Substitutions in a nanobody against a putative transcriptional regulator

Our target is a putative transcriptional regulator from Hyphomicrobiales, or possibly one domain of it: MSRLRQILGRNLRLARNRLKLSQEVLAGESGVDRTYVSGIERGLRNPSVDLIEKLAGALGVTAADLITDPAPESLRRKPDEDAEAEASG

Our starting binder is a nanobody of 118 residues: ELQLVESGGGLVQAGGSLTVSCAASGRTSSIRVMGWSRQAPGKERELVAVIFGDGSIHYADTVKGRFTISRDNAKNTLYLQMNSLKPEDTAMYYCAALVAGSPIPVYWGQGTQVTVSG

Computed backbone of the complex, before any changes:
Amino acid sequence: MSRLRQILGRNLRLARNRLKLSQEVLAGESGVDRTYVSGIERGLRNPSVDLIEKLAGALGVTAADLITDPAPESLRRKPDEDAEAEASG
Amino acid sequence: ELQLVESGGGLVQAGGSLTVSCAASGRTSSIRVMGWSRQAPGKERELVAVIFGDGSIHYADTVKGRFTISRDNAKNTLYLQMNSLKPEDTAMYYCAALVAGSPIPVYWGQGTQVTVSG
């Protein structure tokens, strides 16, 4: 499985879920099929760079933001995440 | 850091109107997407309306035609004008913002309660 497909799918799913957007809403904003968005999020599709740019544009971010690995999840012992997240707002 | 504070909630009669506000402070220049979601007792939080990065707007079908989302960039404030309110609109209303960055961070406010009595 392509590492970039997994990063893109994870970043897209996280951003979408954290905004409470359905796959249908994101697909409509991006001009693509909902089932294709689902496939991208599961890492099952190989979207073109143009499509990645459309998805990024819908979110107001760059294509680079979507394909950048934010941090290895296996390193969950990061201090910042503990301190900032627990302040509760 | 970005902070979001909702206000303007309250008790309203069915058929009435109410506007809720969300004031953003901190990293406001990094905000890319803003929206409203709501959570009724015993239900999952659901999208109400969103203004996307390109300025386009989406409304949930249940509120389309009755609610209007708007944003005042000079005041860093998001609004939700709610008209023709129904008891089914009773919920805690939350403001959310997606900001530029990696990972793509999303912030939420603490919510403001809207109660519609019928």

Numbering is sequential along each chain and follows no antibody scheme. Every structure and every effect on binding here is computed, and none is measured.

Let's begin with the site, which is mostly helical. The binder's CDR1 lies over target L19, L59 and G60, and CDR2 meets target L21, V25 and E29. CDR3 stretches from target A15, R18 and L19 across to V61, D65, L66, T68 and P70, while the framework gathers around target K20.

1. Incorporating I104Y is predicted to reduce affinity. In CDR3, I104 nestles among target A15, V61, D65 and L66. With tyrosine, the binder cannot be placed reliably, so we can only infer that a long, polar-tipped ring suits this mostly nonpolar patch poorly. The starting design remains the running best.

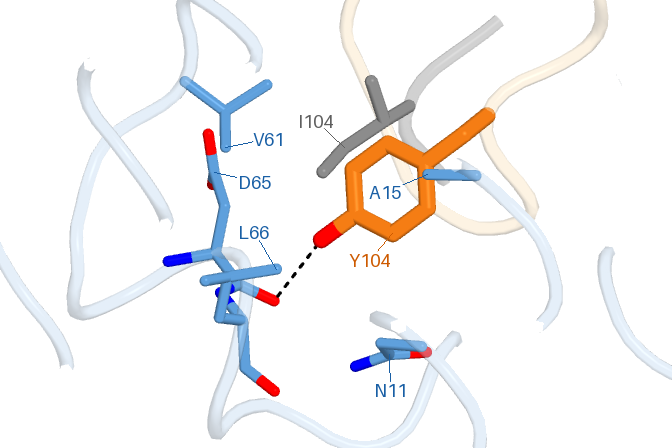
I104Y beside target A15, V61, D65 and L66, with the old side chain gray, the new one orange and target residues blue. Each close-up shows one of several predicted models, with close polar atoms joined by dashes; some don't hold up in repeat predictions, and the text doesn't count them.

2. V33F makes the binder, by prediction, bind far worse. This CDR1 valine rests against target L19 and L59, and the variant has no dependable binding mode. A phenyl ring may need more room than those leucines leave.

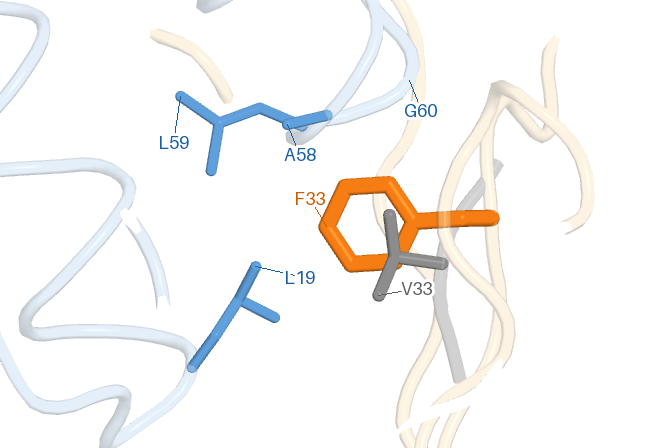
V33F with target L19, A58, L59 and G60.

3. As for V106Y, the variant is expected to bind much like the running best. V106, in CDR3, touches target R18 and L19, whereas tyrosine keeps only R18. The binder shifts, its R32 losing a hydrogen bond to the target G60 backbone and its I104 leaving target A15. The contacts don't show what offsets these losses. We keep valine.

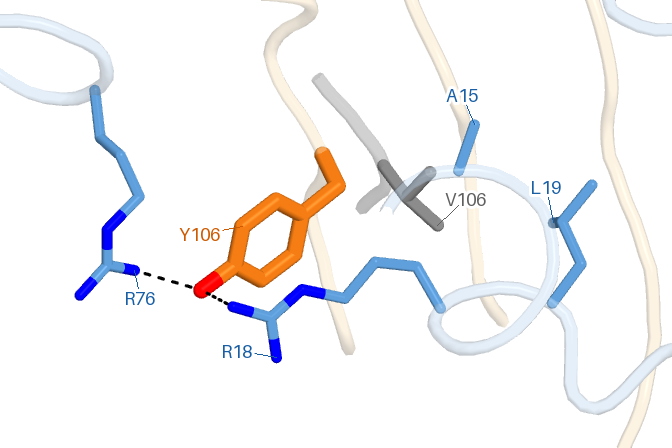
V106Y with target A15, R18, L19 and R76.

4. V106W is a probable impairment, and a large one. Valine's fit against target R18 and L19 gives way to an uncertain placement. Since tyrosine is tolerated with a shift, the larger indole perhaps exceeds what shifting can accommodate.

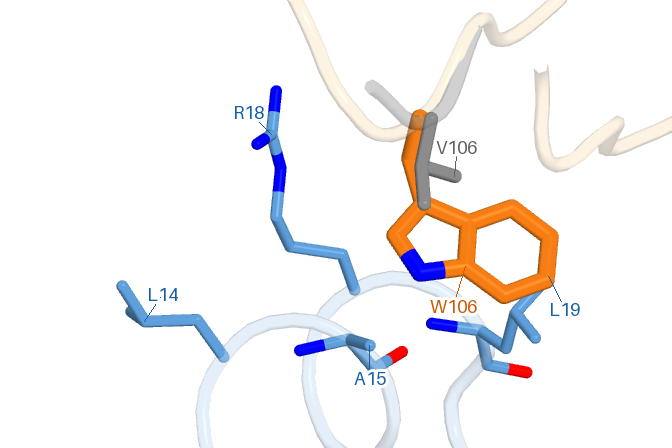
V106W laid onto the earlier pose, near target L14, A15, R18 and L19.

5. Introducing S102W is expected to reduce affinity sharply. This CDR3 serine sits against target T68, and with tryptophan no trustworthy complex emerges. So much extra bulk may disturb how the loop lies.

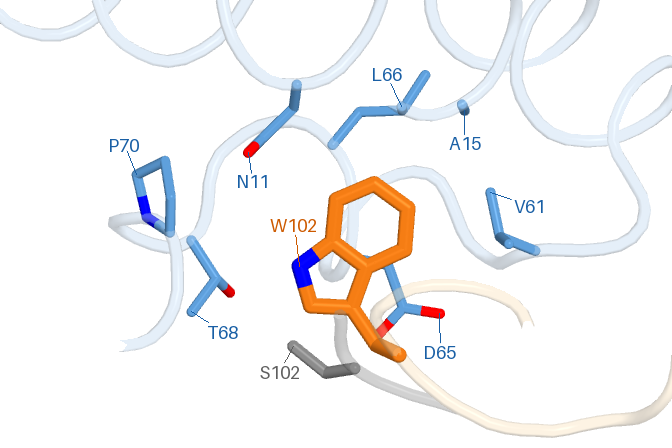
S102W with target residues including D65, L66, T68 and P70.

6. V33A makes modelled binding far worse, and the binder's position becomes unclear. Alanine presumably falls short of target L19 and L59, which valine reaches. Taken with phenylalanine, this suggests a narrow size window.

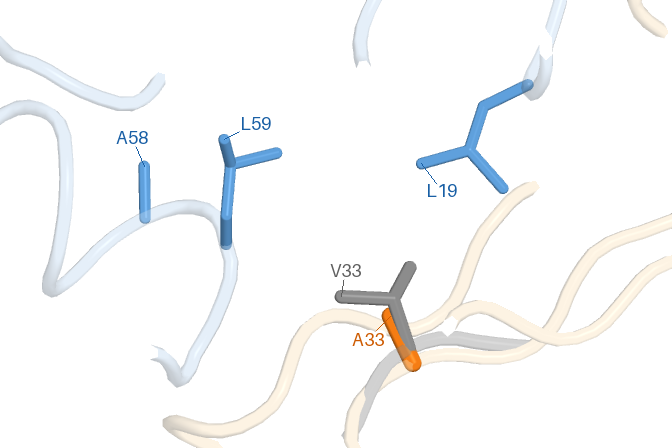
V33A laid onto the earlier pose, near target L19, A58 and L59.

7. With F52L, the binder is predicted to hold the target more loosely. The CDR2 ring spans target L21, V25 and E29. Leucine's contacts are uncertain, but it is also nonpolar, so the ring's broad, flat face may be what matters.

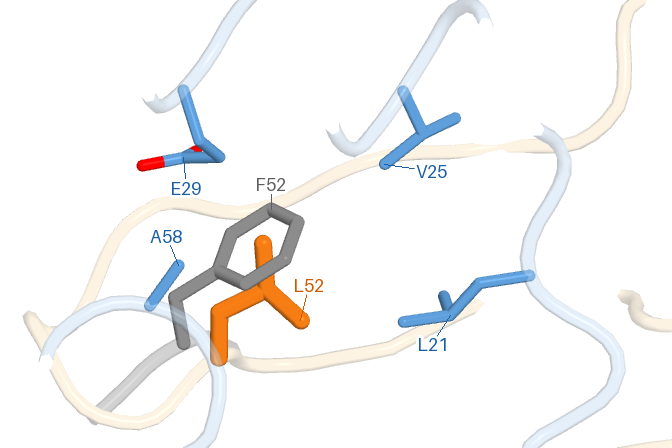
F52L with target L21, V25, E29 and A58.

8. P105G is probably a wash. This CDR3 proline only grazes target R18. Glycine makes no consistent contact, and binder I104 loses target A15, apparently at little cost. Proline stays.

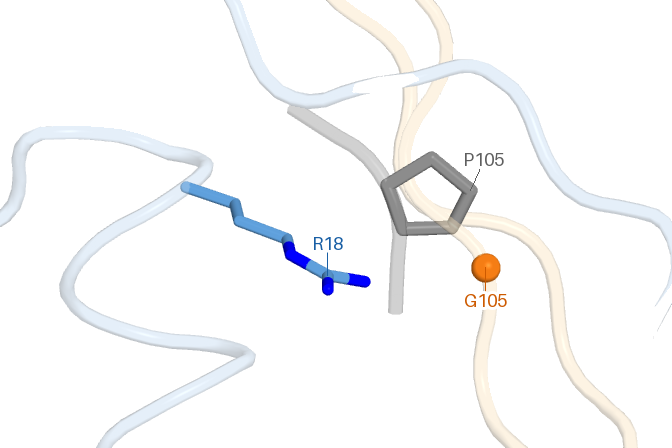
P105G with target R18.

9. Incorporating I104L is predicted to leave affinity about the same. Leucine retains target A15, V61 and D65, giving up L66. An aliphatic side chain of equal size seems to serve where tyrosine does not. We keep isoleucine.

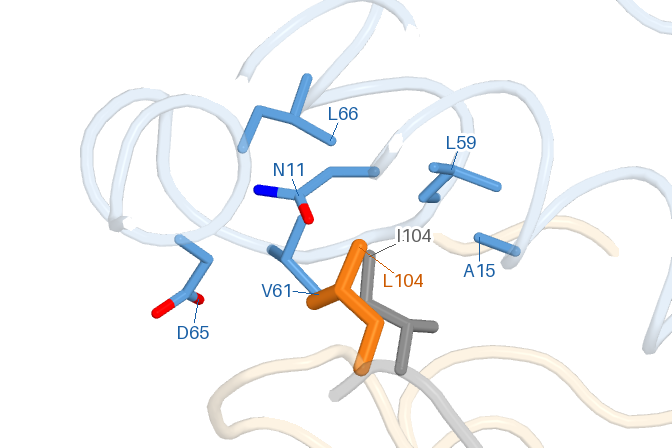
I104L with target residues including A15, V61, D65 and L66.

10. H58Y gives the binder far worse computed binding. This CDR2 histidine leans on target V25, and the variant cannot be positioned with confidence. Tyrosine may be too long here.

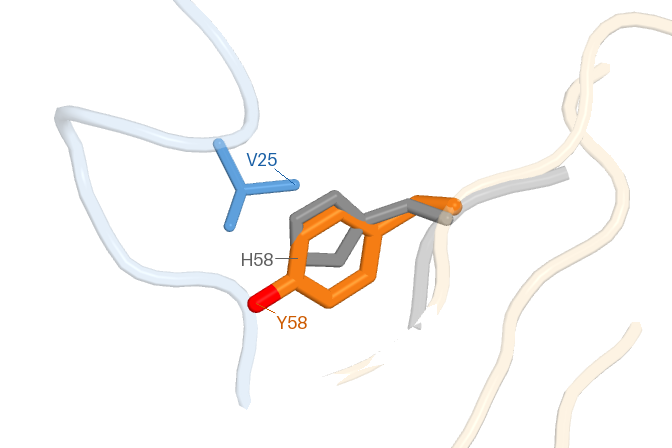
H58Y with target V25.

11. Turning to H58V, we expect much looser binding. Valine might seem a natural partner for target V25, yet no reliable arrangement replaces histidine's contact. Both results at this position suggest that histidine's shape or polarity matters, though the contact doesn't explain why.

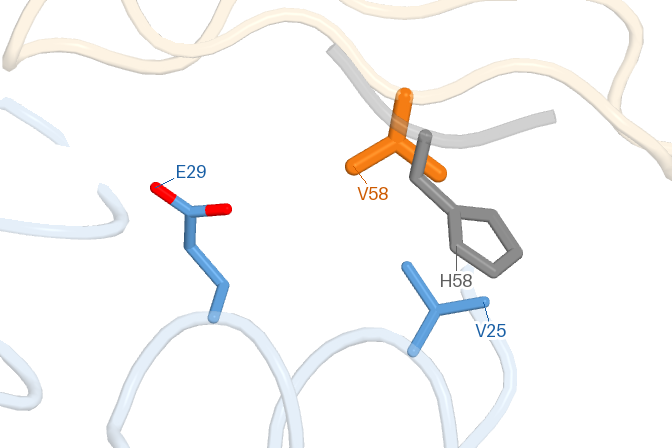
H58V with target V25 and E29.

12. G101H is a probable impairment. This CDR3 glycine just brushes target D65, and with histidine the binder's placement is doubtful. So light a contact hardly explains the loss, though the ring might alter the loop's shape.

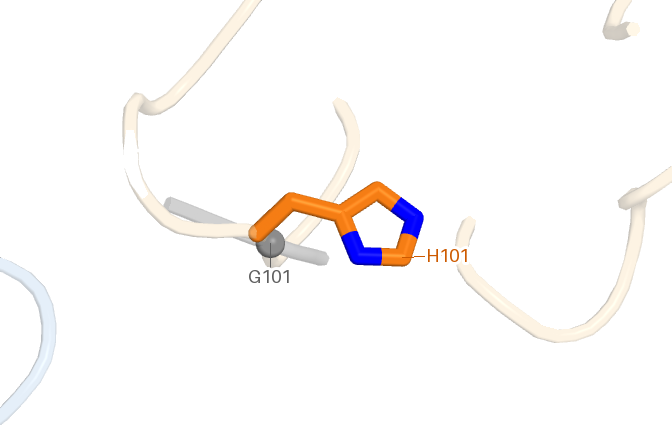
G101H, with no target residue close enough to be drawn.

13. Introducing F52N is predicted to cut affinity greatly. The ring covering target L21, V25 and E29 becomes a small polar amide, and the complex is poorly defined. Leucine costs less, suggesting that both size and nonpolar character count.

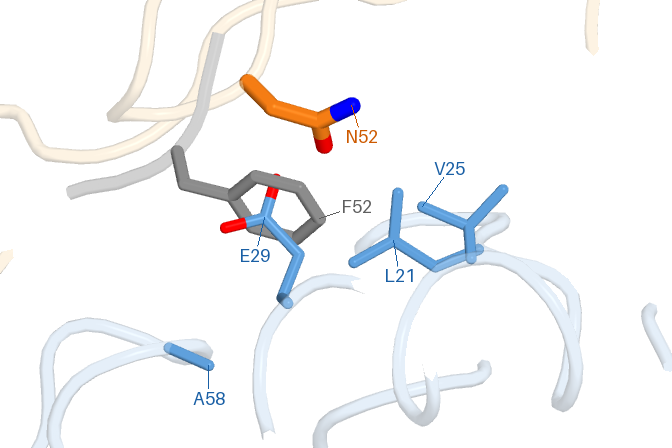
F52N with target L21, V25, E29 and A58.

14. S56G makes the binder, as modelled, bind better. The CDR2 serine hydrogen-bonds to target E29, which glycine scarcely reaches, and binder I104 loses target A15. But the neighbours gain: binder F52 adds target A58, while binder D54 settles against target E29 and forms a backbone-to-backbone hydrogen bond with target G57. Glycine's flexibility plausibly lets the loop sit closer. This variant becomes the running best, and we carry S56G forward.

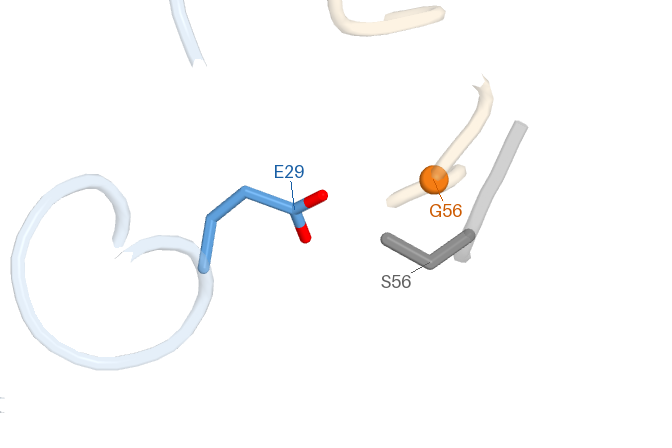
S56G with target E29.

15. As for V106A, predicted binding is far looser than for the new running best. Alanine keeps target R18 but loses L19. Elsewhere, binder R32 loses its hydrogen bond to target G60, and binder D54 and I104 lose their packing against target G57 and V61, respectively. Tyrosine gives up target L19 without such a penalty, so sufficient bulk may matter more than that particular contact.

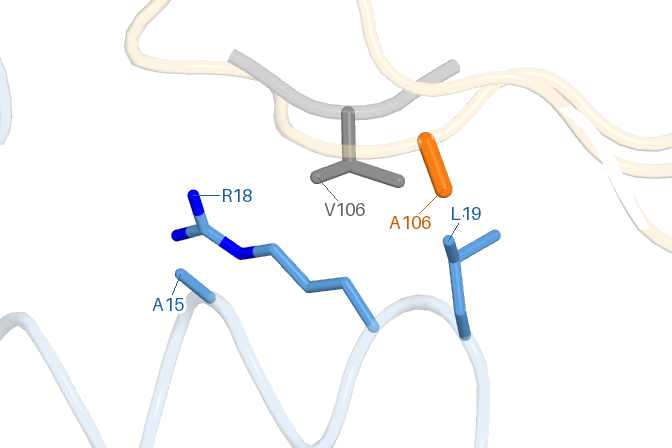
V106A with target A15, R18 and L19.

16. P103L is likely a severe impairment. This CDR3 proline lies against target P70, and the leucine variant finds no convincing placement. Proline may provide both a compact contact and a useful restraint on the loop.

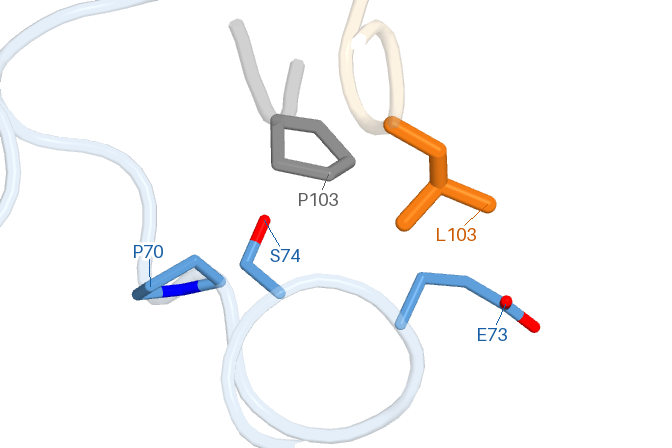
P103L laid onto the earlier pose, near target P70, E73 and S74.

17. Incorporating V50K is expected to lower affinity steeply. In CDR2, V50 meets target L21, and with lysine the binding mode is unresolved. A long, charged side chain is presumably costly to bury against leucine.

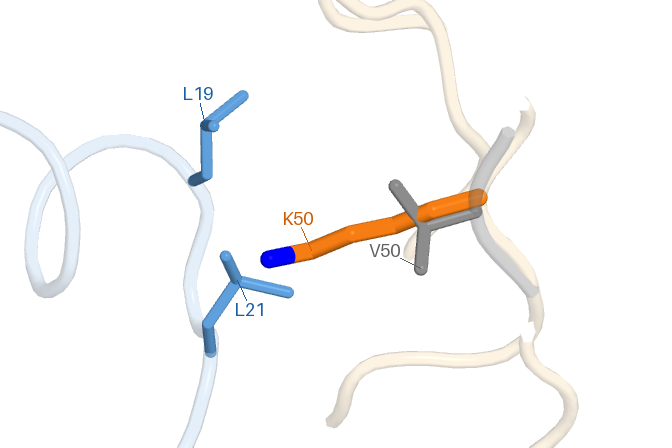
V50K laid onto the earlier pose, near target L19 and L21.

18. D54S makes predicted binding better. The CDR2 aspartate touches target E29, G57 and A58, putting its negative charge close to that of E29. Serine instead hydrogen-bonds to target E29, keeps the backbone bond with G57 and adds one with A58. Relief of repulsion and the new bonds probably both help. The running best now carries S56G + D54S.

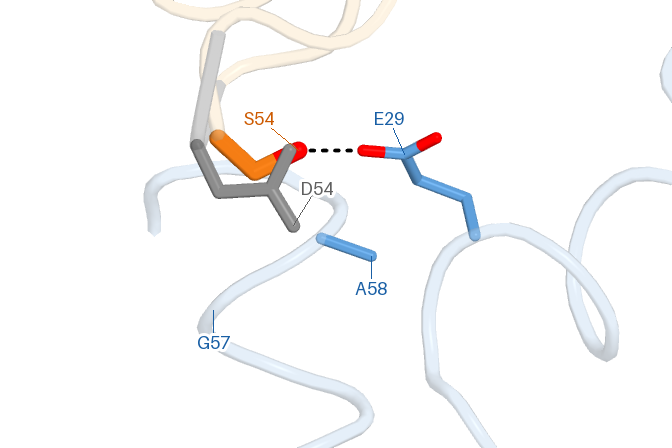
D54S with target E29, G57 and A58.

19. G101D is a probable wash. Like glycine, aspartate only skims target D65, perhaps too lightly for the like charges to matter. Glycine therefore seems dispensable despite the histidine result, but the running best is unchanged.

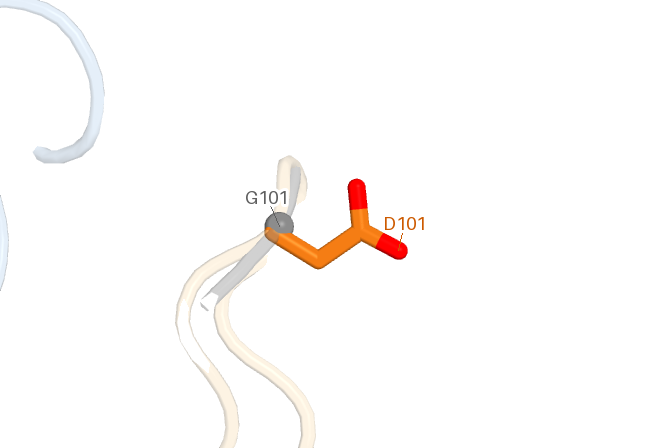
G101D, with no target residue near enough to be drawn.

The best design overall carries S56G + D54S. It is predicted to bind far better than the start, with moderate confidence in its modelled interface. Here is its sequence: ELQLVESGGGLVQAGGSLTVSCAASGRTSSIRVMGWSRQAPGKERELVAVIFGSGGIHYADTVKGRFTISRDNAKNTLYLQMNSLKPEDTAMYYCAALVAGSPIPVYWGQGTQVTVSG

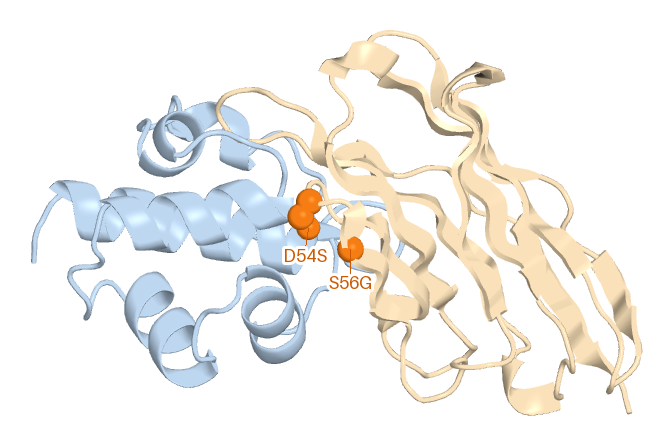
The whole final complex, with the target pale blue, the binder pale orange and the side chains changed by S56G + D54S as orange spheres.

So what does this target want from a binder? The predictions favor closely sized nonpolar side chains: binder V33 against target L19 and L59, V50 against target L21, and aromatic F52 across target L21, V25, E29 and A58. They prefer histidine at binder position 58, beside target V25. In CDR3, they favor small S102, P103, isoleucine or leucine at 104, and valine at 106, where tyrosine is tolerated. Binder R32 and W108 hydrogen-bond to the target backbone at G60 and R18, though no variant tests them.

The predicted gains come from CDR2, where glycine at 56 and a small, neutral hydrogen-bonding residue at 54 appear to let the loop pair with the backbone of target G57 and A58. The predictions argue against a negative charge beside target E29, lysine at binder 50, leucine at 103, shrinking 33, 52 or 106, and adding the rings of V33F, G101H, S102W, I104Y or V106W.